Side-chain substitutions in a nanobody against a bacterial M15A peptidase domain

The surface covered by this nanobody was a largely helical patch, bordered by loops, on a bacterial peptidase M15A C-terminal domain-containing protein. It mixed charged side chains with nonpolar ones. All structures and outcomes described here were computed, and none came from an assay.

Target sequence: MERLNKINDIDIAPHFKLSEFACPCCKRVMLHPLLLKKLVEFRAIIKKPIYITSGYRCSEYNQKVGGIKSSYHLLGLAADIQVEGVSALDLLEYAEMINFAGIGFYEKKNFLHLDVRPTKLARWRG

Starting nanobody: QVQLQESGGGLVQAGGSLRLSCAASGSFSPEYLAGWYRQAPGKQREFVAISFDTPSQDAGSVKGRFTISRDNAKNTVYLQMNSLEPEDTAVYYCNVEIGGRDYWGQGTQVTVSA

Co-folded model of the target and the binder:
């Protein structure tokens, strides 16, 4: 874990380190380049730091947090995000402009799930 | 140090068109994110359009009327504004982000008369 943590403590884009997307359980990481590209675009539009509350999840961790077996977090295609001082509702408008393939709106917990699934567009409330 | 110079603003009648230019000069990376924001009197600055380096996709908030483009040979970004409406009246600001650092121009006034 410490070795993987150190390996992943690298800048992969101006505002993003690979370790931000790592599974908190095992510290392994998967991150699809299209997800990163769209998150960079999202960051550039909103001009505020993006907090990655959940990125890649290994199968053990995904089960622990109640994730579904087909979760795109398991493939490094998804990230749950927050922006300090900005409601998830306000962020939703920008996420739609960037055309993330999957957008989950979690009003109570004030975060968005964003993904680059290869299937049809998906929108939901959590 | 990066310097941005906007141009192309002015007074135009509703339904008209303008093309804004933003010339970037100074020492910087060829990989940069460039965009346009605007601020009308009494309103907050709002996002208009952004262009990423190749192969980045462009994005914009003004439904099909405004188009961003980039000439990398000249380090210049353009905003083509068509079908202008009085509500588009604002100061338009060029933004360039390099290595996570934002640079802004002083703005160019666009005034759309009825």
């Amino acid at each position: 874990m410490e070795r993987l943590n150190k390996i992943n403590d690298i800048d992969i884009a101006p505002h993003f380190k690979l370790s931000e997307f790592a599974c908190p359980c095992c510290k392994r990481v998967m991150l699809h380049p299209l997800l990163l590209k769209k998150l960079v675009e999202f960051r550039a539009i909103i001009k505020k730091p993006i907090y990655i509350t959940s990125g890649y999840r290994c199968s053990e961790y995904n089960q622990k947090v109640g994730g579904i077996k087909s979760s795109y977090h398991l493939l490094g295609l998804a990230a749950d995000i927050q922006v300090e001082g900005v409601s998830a509702l306000d962020l939703l408008e920008y996420a739609e402009m960037i055309n993330f393939a999957g957008i989950g709106f979690y009003e109570k917990k004030n975060f968005l799930h964003l993904d680059v699934r290869p299937t049809k567009l998906a929108r939901w409330r959590g | 140090q990066v310097q941005l110079q906007e141009s192309g603003g002015g007074l135009v009648q509703a339904g008209g068109s303008l093309r804004l230019s933003c010339a970037a000069s100074g020492s910087f990376s060829p990989e940069y994110l460039a965009g346009w924001y605007r601020q009308a009197p009494g309103k907050q600055r709002e996002f208009v359009a952004i262009s990423f380096d190749t192969p980045s996709q462009d994005a914009g908030s003004v439904k099909g009327r405004f188009t961003i483009s980039r000439d990398n040979a000249k380090n210049t970004v353009y905003l083509q504004m068509n079908s202008l409406e009085p509500e588009d009246t604002a100061v338009y600001y060029c933004n360039v982000e390099i290595g996570g650092r934002d640079y802004w121009g002083q703005g160019t006034q666009v005034t759309v008369s009825a």

Residues were numbered sequentially along each chain, without an antibody numbering scheme. In the starting model, the nanobody's framework residue Y37 hydrogen-bonded to the backbone of target A44 and I45, while its F47 lay against target I45 and M97. From CDR2, I50 met target A44 and I45, and F52 met target E41. From CDR3, N95, E97 and D102 gathered around target K47. Each design was made from the best one so far, the incumbent, and compared with it. All substitutions were in the nanobody.

1. F52V/Q57R/E97F was predicted to disfavor binding strongly. F52 had rested on target E41, Q57 had grazed target K37 and E41, and E97 had formed a hydrogen bond to target H15 and a salt bridge to target K47. Phenylalanine could supply neither polar interaction, a plausible cost. However, the variant had no reliable pose, and the three effects could not be separated.

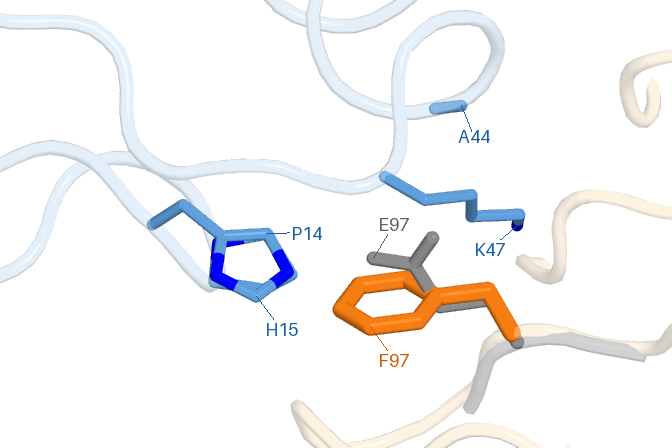
E97F near target P14, H15, A44 and K47, with the variant laid onto the earlier pose; close-ups show old side chains in gray, new ones in orange and target residues in blue. In every panel, a dashed line is a polar contact in that particular model; some don't hold up in repeat predictions, and the text doesn't count them.

2. Relative to the incumbent, F52Y/E97Y made the nanobody a much poorer predicted binder. Tyrosine preserved the CDR2 ring that had met target E41, but in CDR3 it removed the charge paired with target K47. That lost charge was the more obvious suspect, although no dependable complex emerged to confirm it.

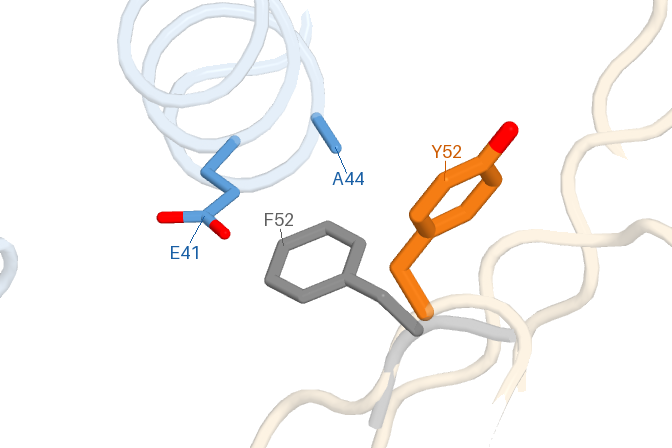
F52Y beside target E41 and A44, overlaid on the earlier pose.

3. Q57N/D58Y produced tighter predicted binding. In CDR2, Q57 had brushed target K37 and E41, whereas the shorter N57 lightly touched target E41, I45, M97 and I98. D58 had lacked a steady partner, while Y58 just reached target M97, and framework S61 lost its contact with that methionine. Removing a charge near a nonpolar patch may have helped, but such faint contacts explained little. The pair was carried forward in the new incumbent.

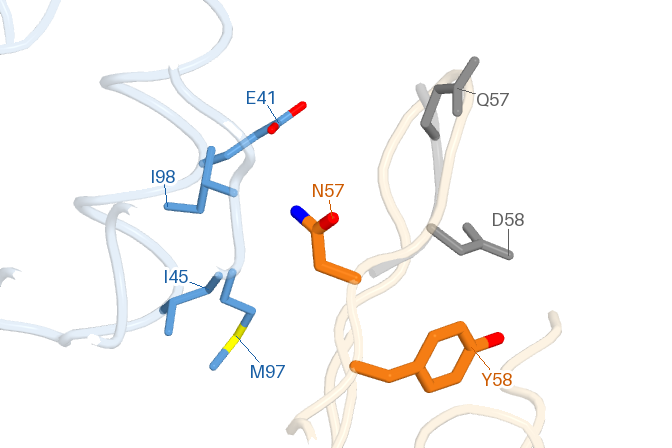
Q57N/D58Y near target E41, I45, M97 and I98, with the old binder laid onto the new pose.

4. With F52D, the nanobody fell far short of the incumbent in the prediction and could not be placed with confidence. The phenylalanine had lain against target E41 and A44. Aspartate offered much less packing surface and would have brought a negative charge close to the glutamate, either of which could account for the loss.

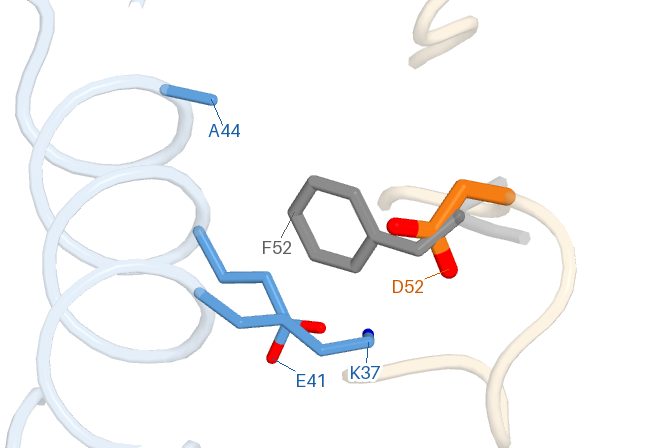
F52D with target K37, E41 and A44.

5. F52M/D102K weighed heavily against predicted binding. Methionine replaced the ring on target E41 and A44 with a flexible chain, and lysine reversed the charge of a CDR3 residue that had formed a salt bridge with target K47. Repulsion between the lysines was a reasonable inference, though the pose was uncertain and neither change was tested alone.

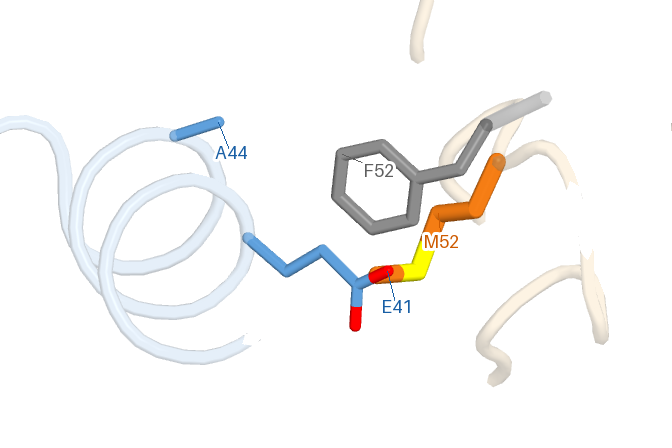
F52M near target E41 and A44, superposed on the earlier pose.

6. Compared with the incumbent, N57D gave a far poorer predicted binder, with no settled pose. The asparagine had only skimmed target E41, I45, M97 and I98. Because aspartate is almost the same size, charge was the likely cause: a carboxylate would be ill suited to a site between a glutamate and nonpolar side chains.

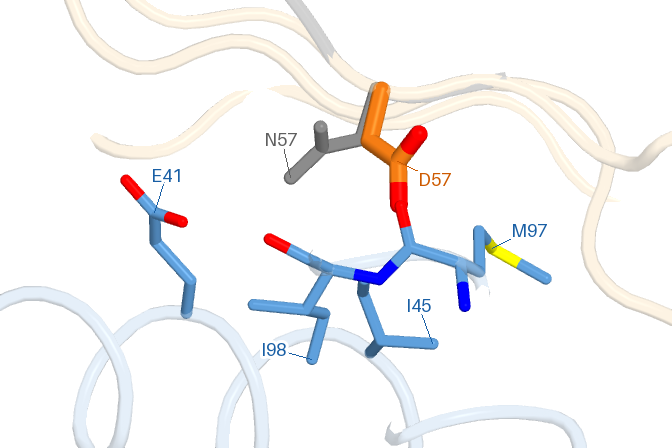
N57D among target E41, I45, M97 and I98, overlaid on the earlier pose.

7. The computed result of F52W/Y58D/D102F was much weaker binding. It enlarged the ring lying on target E41 and A44, restored the original aspartate near target M97, and removed the charge through which D102 had paired with target K47. Any of these could have contributed, and no trustworthy pose was available to distinguish them.

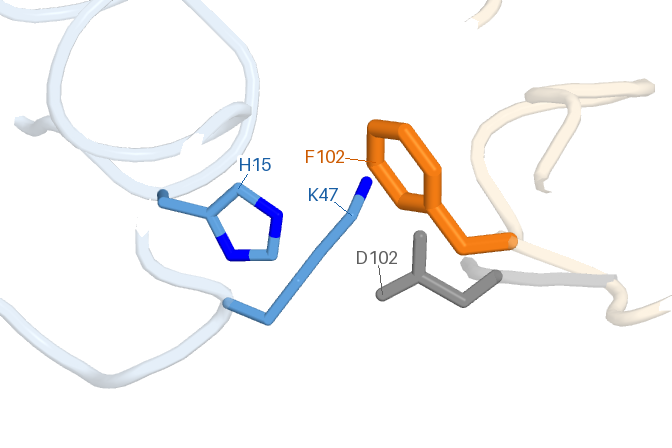
D102F near target H15 and K47, laid onto the earlier pose.

8. The design carrying E97P/G99S underperformed the incumbent by a wide predicted margin, and its placement was unresolved. Proline could not reproduce the glutamate's bonds to target H15 and K47, and G99 had only glanced off target P14. Introducing proline and removing glycine both restrict a backbone, so CDR3 may also have changed shape.

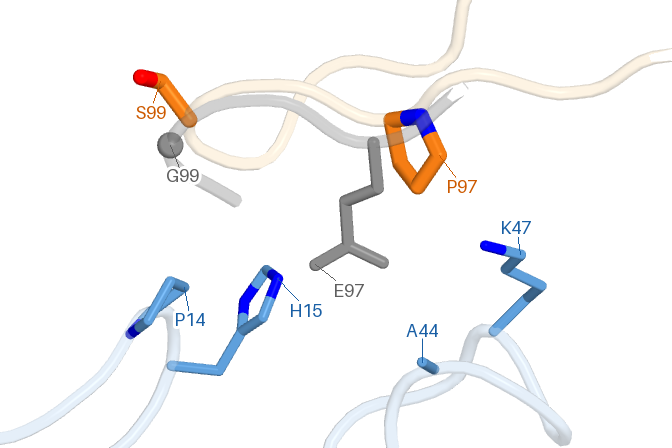
E97P/G99S with target P14, H15, A44 and K47, superposed on the earlier pose.

9. I50T/Y58H/N95S was strongly unfavorable to modelled binding and left no credible pose. Threonine put a smaller, polar group where isoleucine had covered target A44 and I45. Serine may have been too short to keep the hydrogen bond from N95 to target K47, while histidine altered a marginal contact with target M97. The individual costs remained unknown.

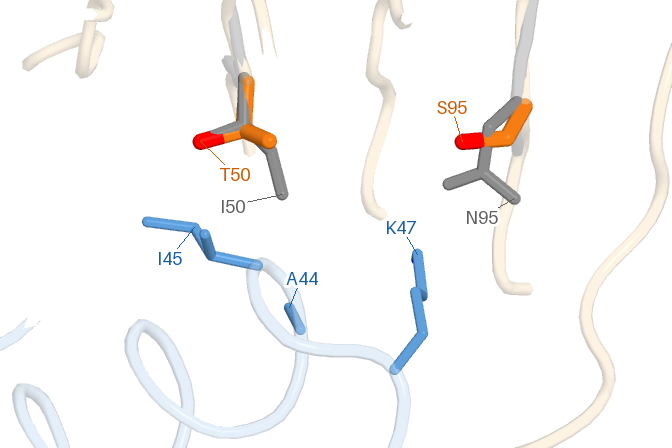
I50T/N95S near target A44, I45 and K47, overlaid on the earlier pose.

10. Against the incumbent, I50F/G100Q made a poorer predicted binder, though the drop was less severe than in design 9. Phenylalanine kept the position facing target A44 and I45 nonpolar but added bulk. G100 had hydrogen-bonded through its backbone to target H15, an arrangement that a side chain might disturb. With the pose in doubt, both explanations were tentative.

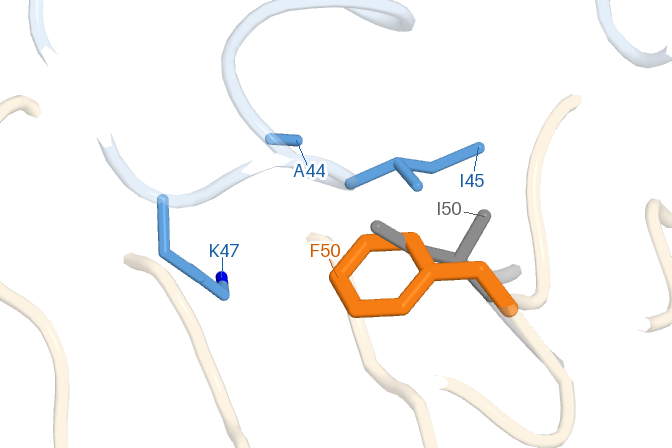
I50F with target A44, I45 and K47.

11. What F52Y/N95Y produced was far weaker predicted binding, without a convincing pose. The first substitution added only a hydroxyl to the ring on target E41 and A44. The second put a large ring where a compact amide had hydrogen-bonded to target K47. Crowding around that lysine was plausible but unproven.

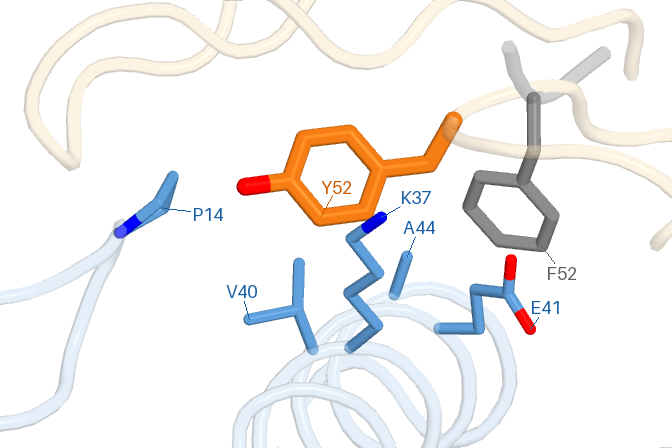
F52Y with target P14, K37, V40, E41 and A44.

12. I50T/T54N/D102A left the nanobody well behind the incumbent in the prediction, with no clear docking position. T54, in CDR2, had made only slight contact with target K37. The other substitutions reduced the nonpolar cover over target A44 and I45 and removed a salt-bridge partner of target K47, so they seemed the likelier causes.

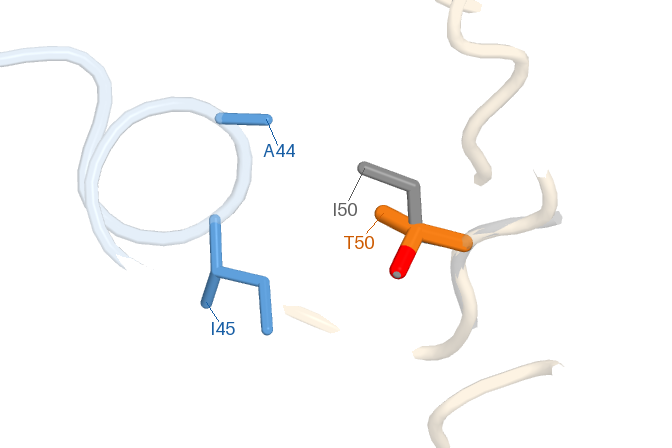
I50T beside target A44 and I45, laid onto the earlier pose.

13. D53E, in CDR2, favored predicted binding. The aspartate had made no persistent contact, whereas glutamate lay along target K37 and formed a salt bridge with it. Nanobody N57 also settled against target M97. The charge was unchanged, so the extra methylene group apparently supplied the reach needed to engage the lysine. This design became the incumbent.

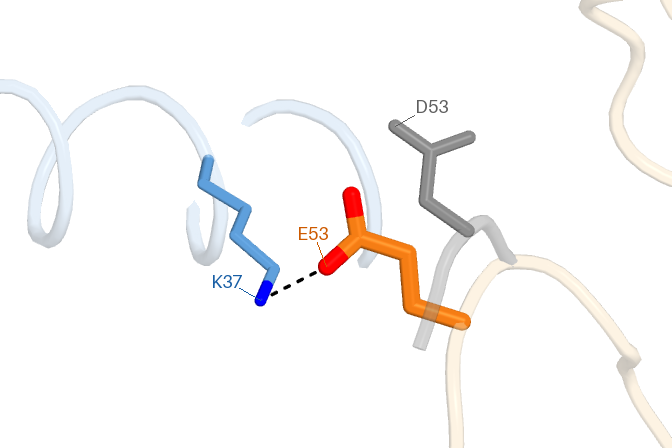
D53E with target K37.

14. Relative to the new incumbent, F52G/D102Y made a much poorer predicted binder, whose pose was unreliable. Glycine removed a ring that now spanned target K37, V40 and E41, and tyrosine removed a charge paired with target K47. The design therefore probably lost support in both CDR2 and CDR3.

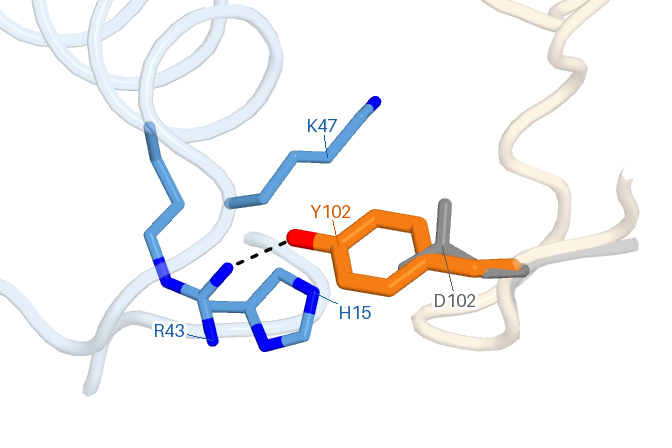
D102Y with target H15, R43 and K47.

15. I50Y/E53A led to much weaker computed binding. Tyrosine still met target I45 but no longer packed against target A44, and alanine lost both the packing and the salt bridge with target K37. A hydrogen bond that nanobody N57 made to target E41 in the incumbent also disappeared. The losses were consistent with the value of E53 and with a poor fit for a ring at position 50, though their shares were unknown.

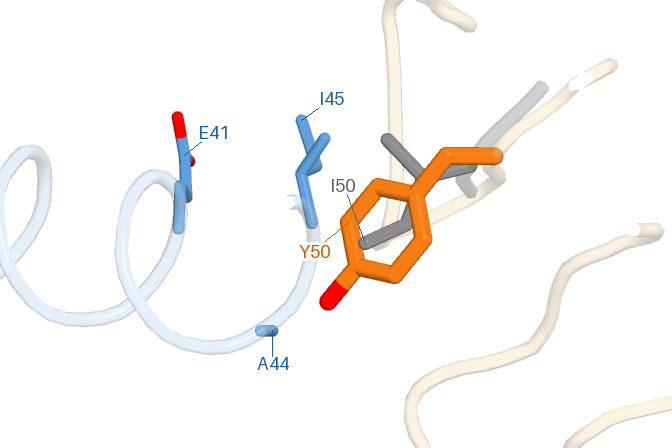
I50Y with target E41, A44 and I45.

16. With L33I/F52Y/P55M, the nanobody was predicted to outperform the incumbent. In CDR1, I33 kept the leucine's contact with target A44, and in CDR2, Y52 kept the ring against target K37, V40 and E41. Unlike the proline, M55 packed against target K37, and nanobody I50 extended its contacts to target E41. Methionine can cover the hydrocarbon stem of a lysine, which may have helped, but no substitution could be credited alone. All three passed into the new incumbent. The tolerance of Y52 suggested that its companion substitutions had caused the losses in designs 2 and 11.

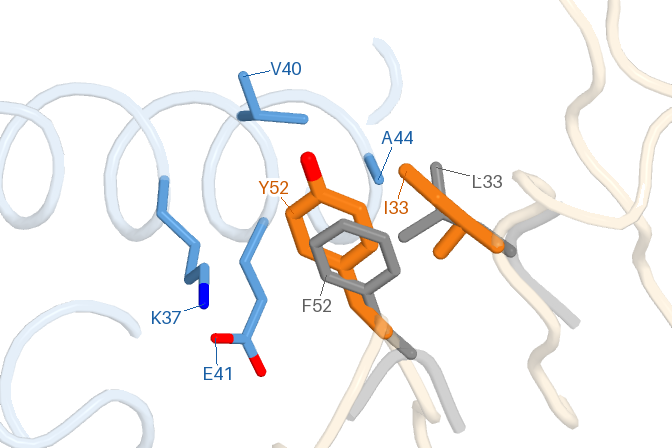
F52Y/L33I with target K37, V40, E41 and A44.

17. Y52F/Y58V/E97L sharply disfavored predicted binding and gave no secure pose. Phenylalanine had served at position 52 in earlier incumbents, and Y58 had only grazed target M97. Suspicion thus fell mainly on leucine, which could not replace the polar bonds from E97 to target H15 and K47.

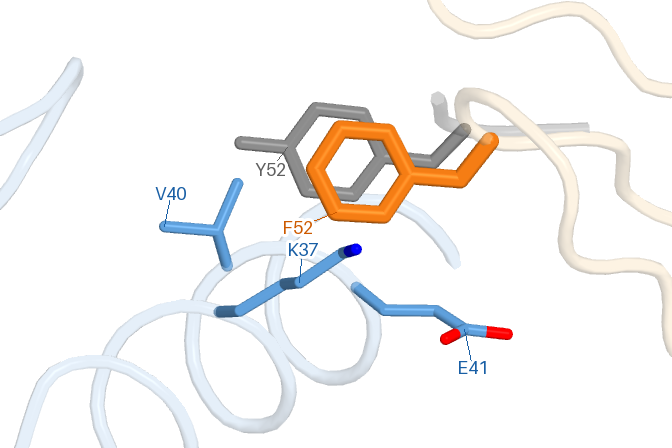
Y52F with target K37, V40 and E41.

18. Measured against the incumbent's prediction, I33T/Y58L/D102Q made a far poorer binder, and the complex was ill defined. Threonine added polarity opposite target A44, and leucine replaced the ring near target M97. Glutamine could still hydrogen-bond but could not form the aspartate's salt bridge to target K47. That loss fitted the other results at position 102, although it was never isolated.

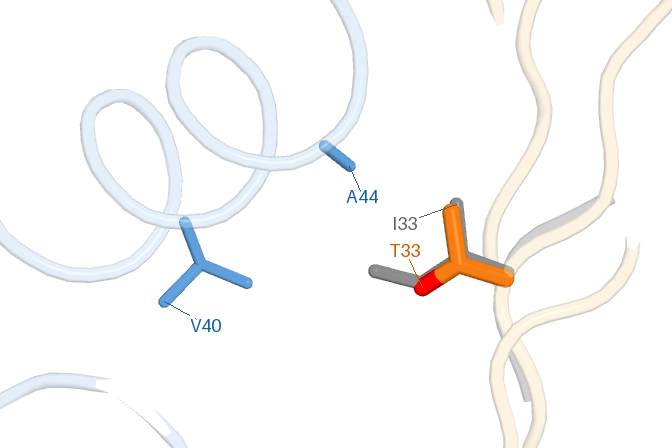
I33T near target V40 and A44, superposed on the earlier pose.

The best design overall was design 16, which combined L33I/F52Y/D53E/P55M/Q57N/D58Y. Its predicted binding was far better than that of the starting nanobody, and its interface was modelled with moderate confidence.

Final nanobody: QVQLQESGGGLVQAGGSLRLSCAASGSFSPEYIAGWYRQAPGKQREFVAISYETMSNYAGSVKGRFTISRDNAKNTVYLQMNSLEPEDTAVYYCNVEIGGRDYWGQGTQVTVSA

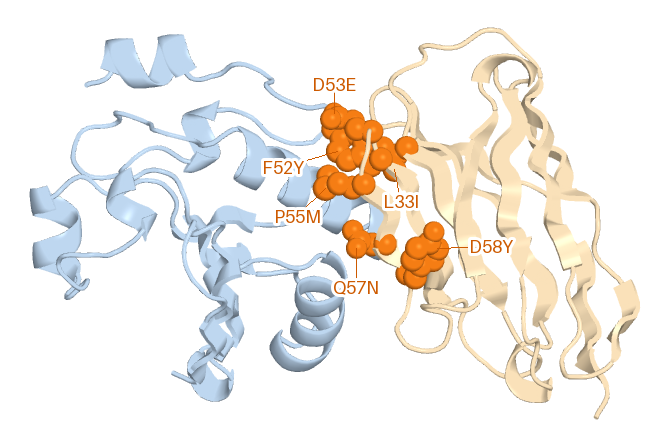
The final complex, with the target in pale blue, the nanobody in pale orange and side chains differing from the start as orange spheres.

Taken together, the predictions favored a nonpolar center flanked by acidic partners for the target's lysines. At target K47, they favored keeping the nanobody's acidic E97 and D102 and compact, polar N95, with framework Y37 and W104 packed alongside. Nanobody E97 and the backbone of G100 also held target H15. At target K37, they favored the longer acid E53, accompanied by nonpolar M55. Between the lysines, the preferred nanobody had aliphatic I33 and I50 over target A44, framework F47 on target I45 and M97, phenylalanine or tyrosine at position 52, and neutral N57 hydrogen-bonded to target E41.

The clearest thing to avoid was aspartate at nanobody position 52 or 57, near target E41, since each alone greatly weakened predicted binding. The predictions also went against polar or aromatic replacements for I50 and against replacing the CDR3 partners of target K47, although that evidence came entirely from combined substitutions.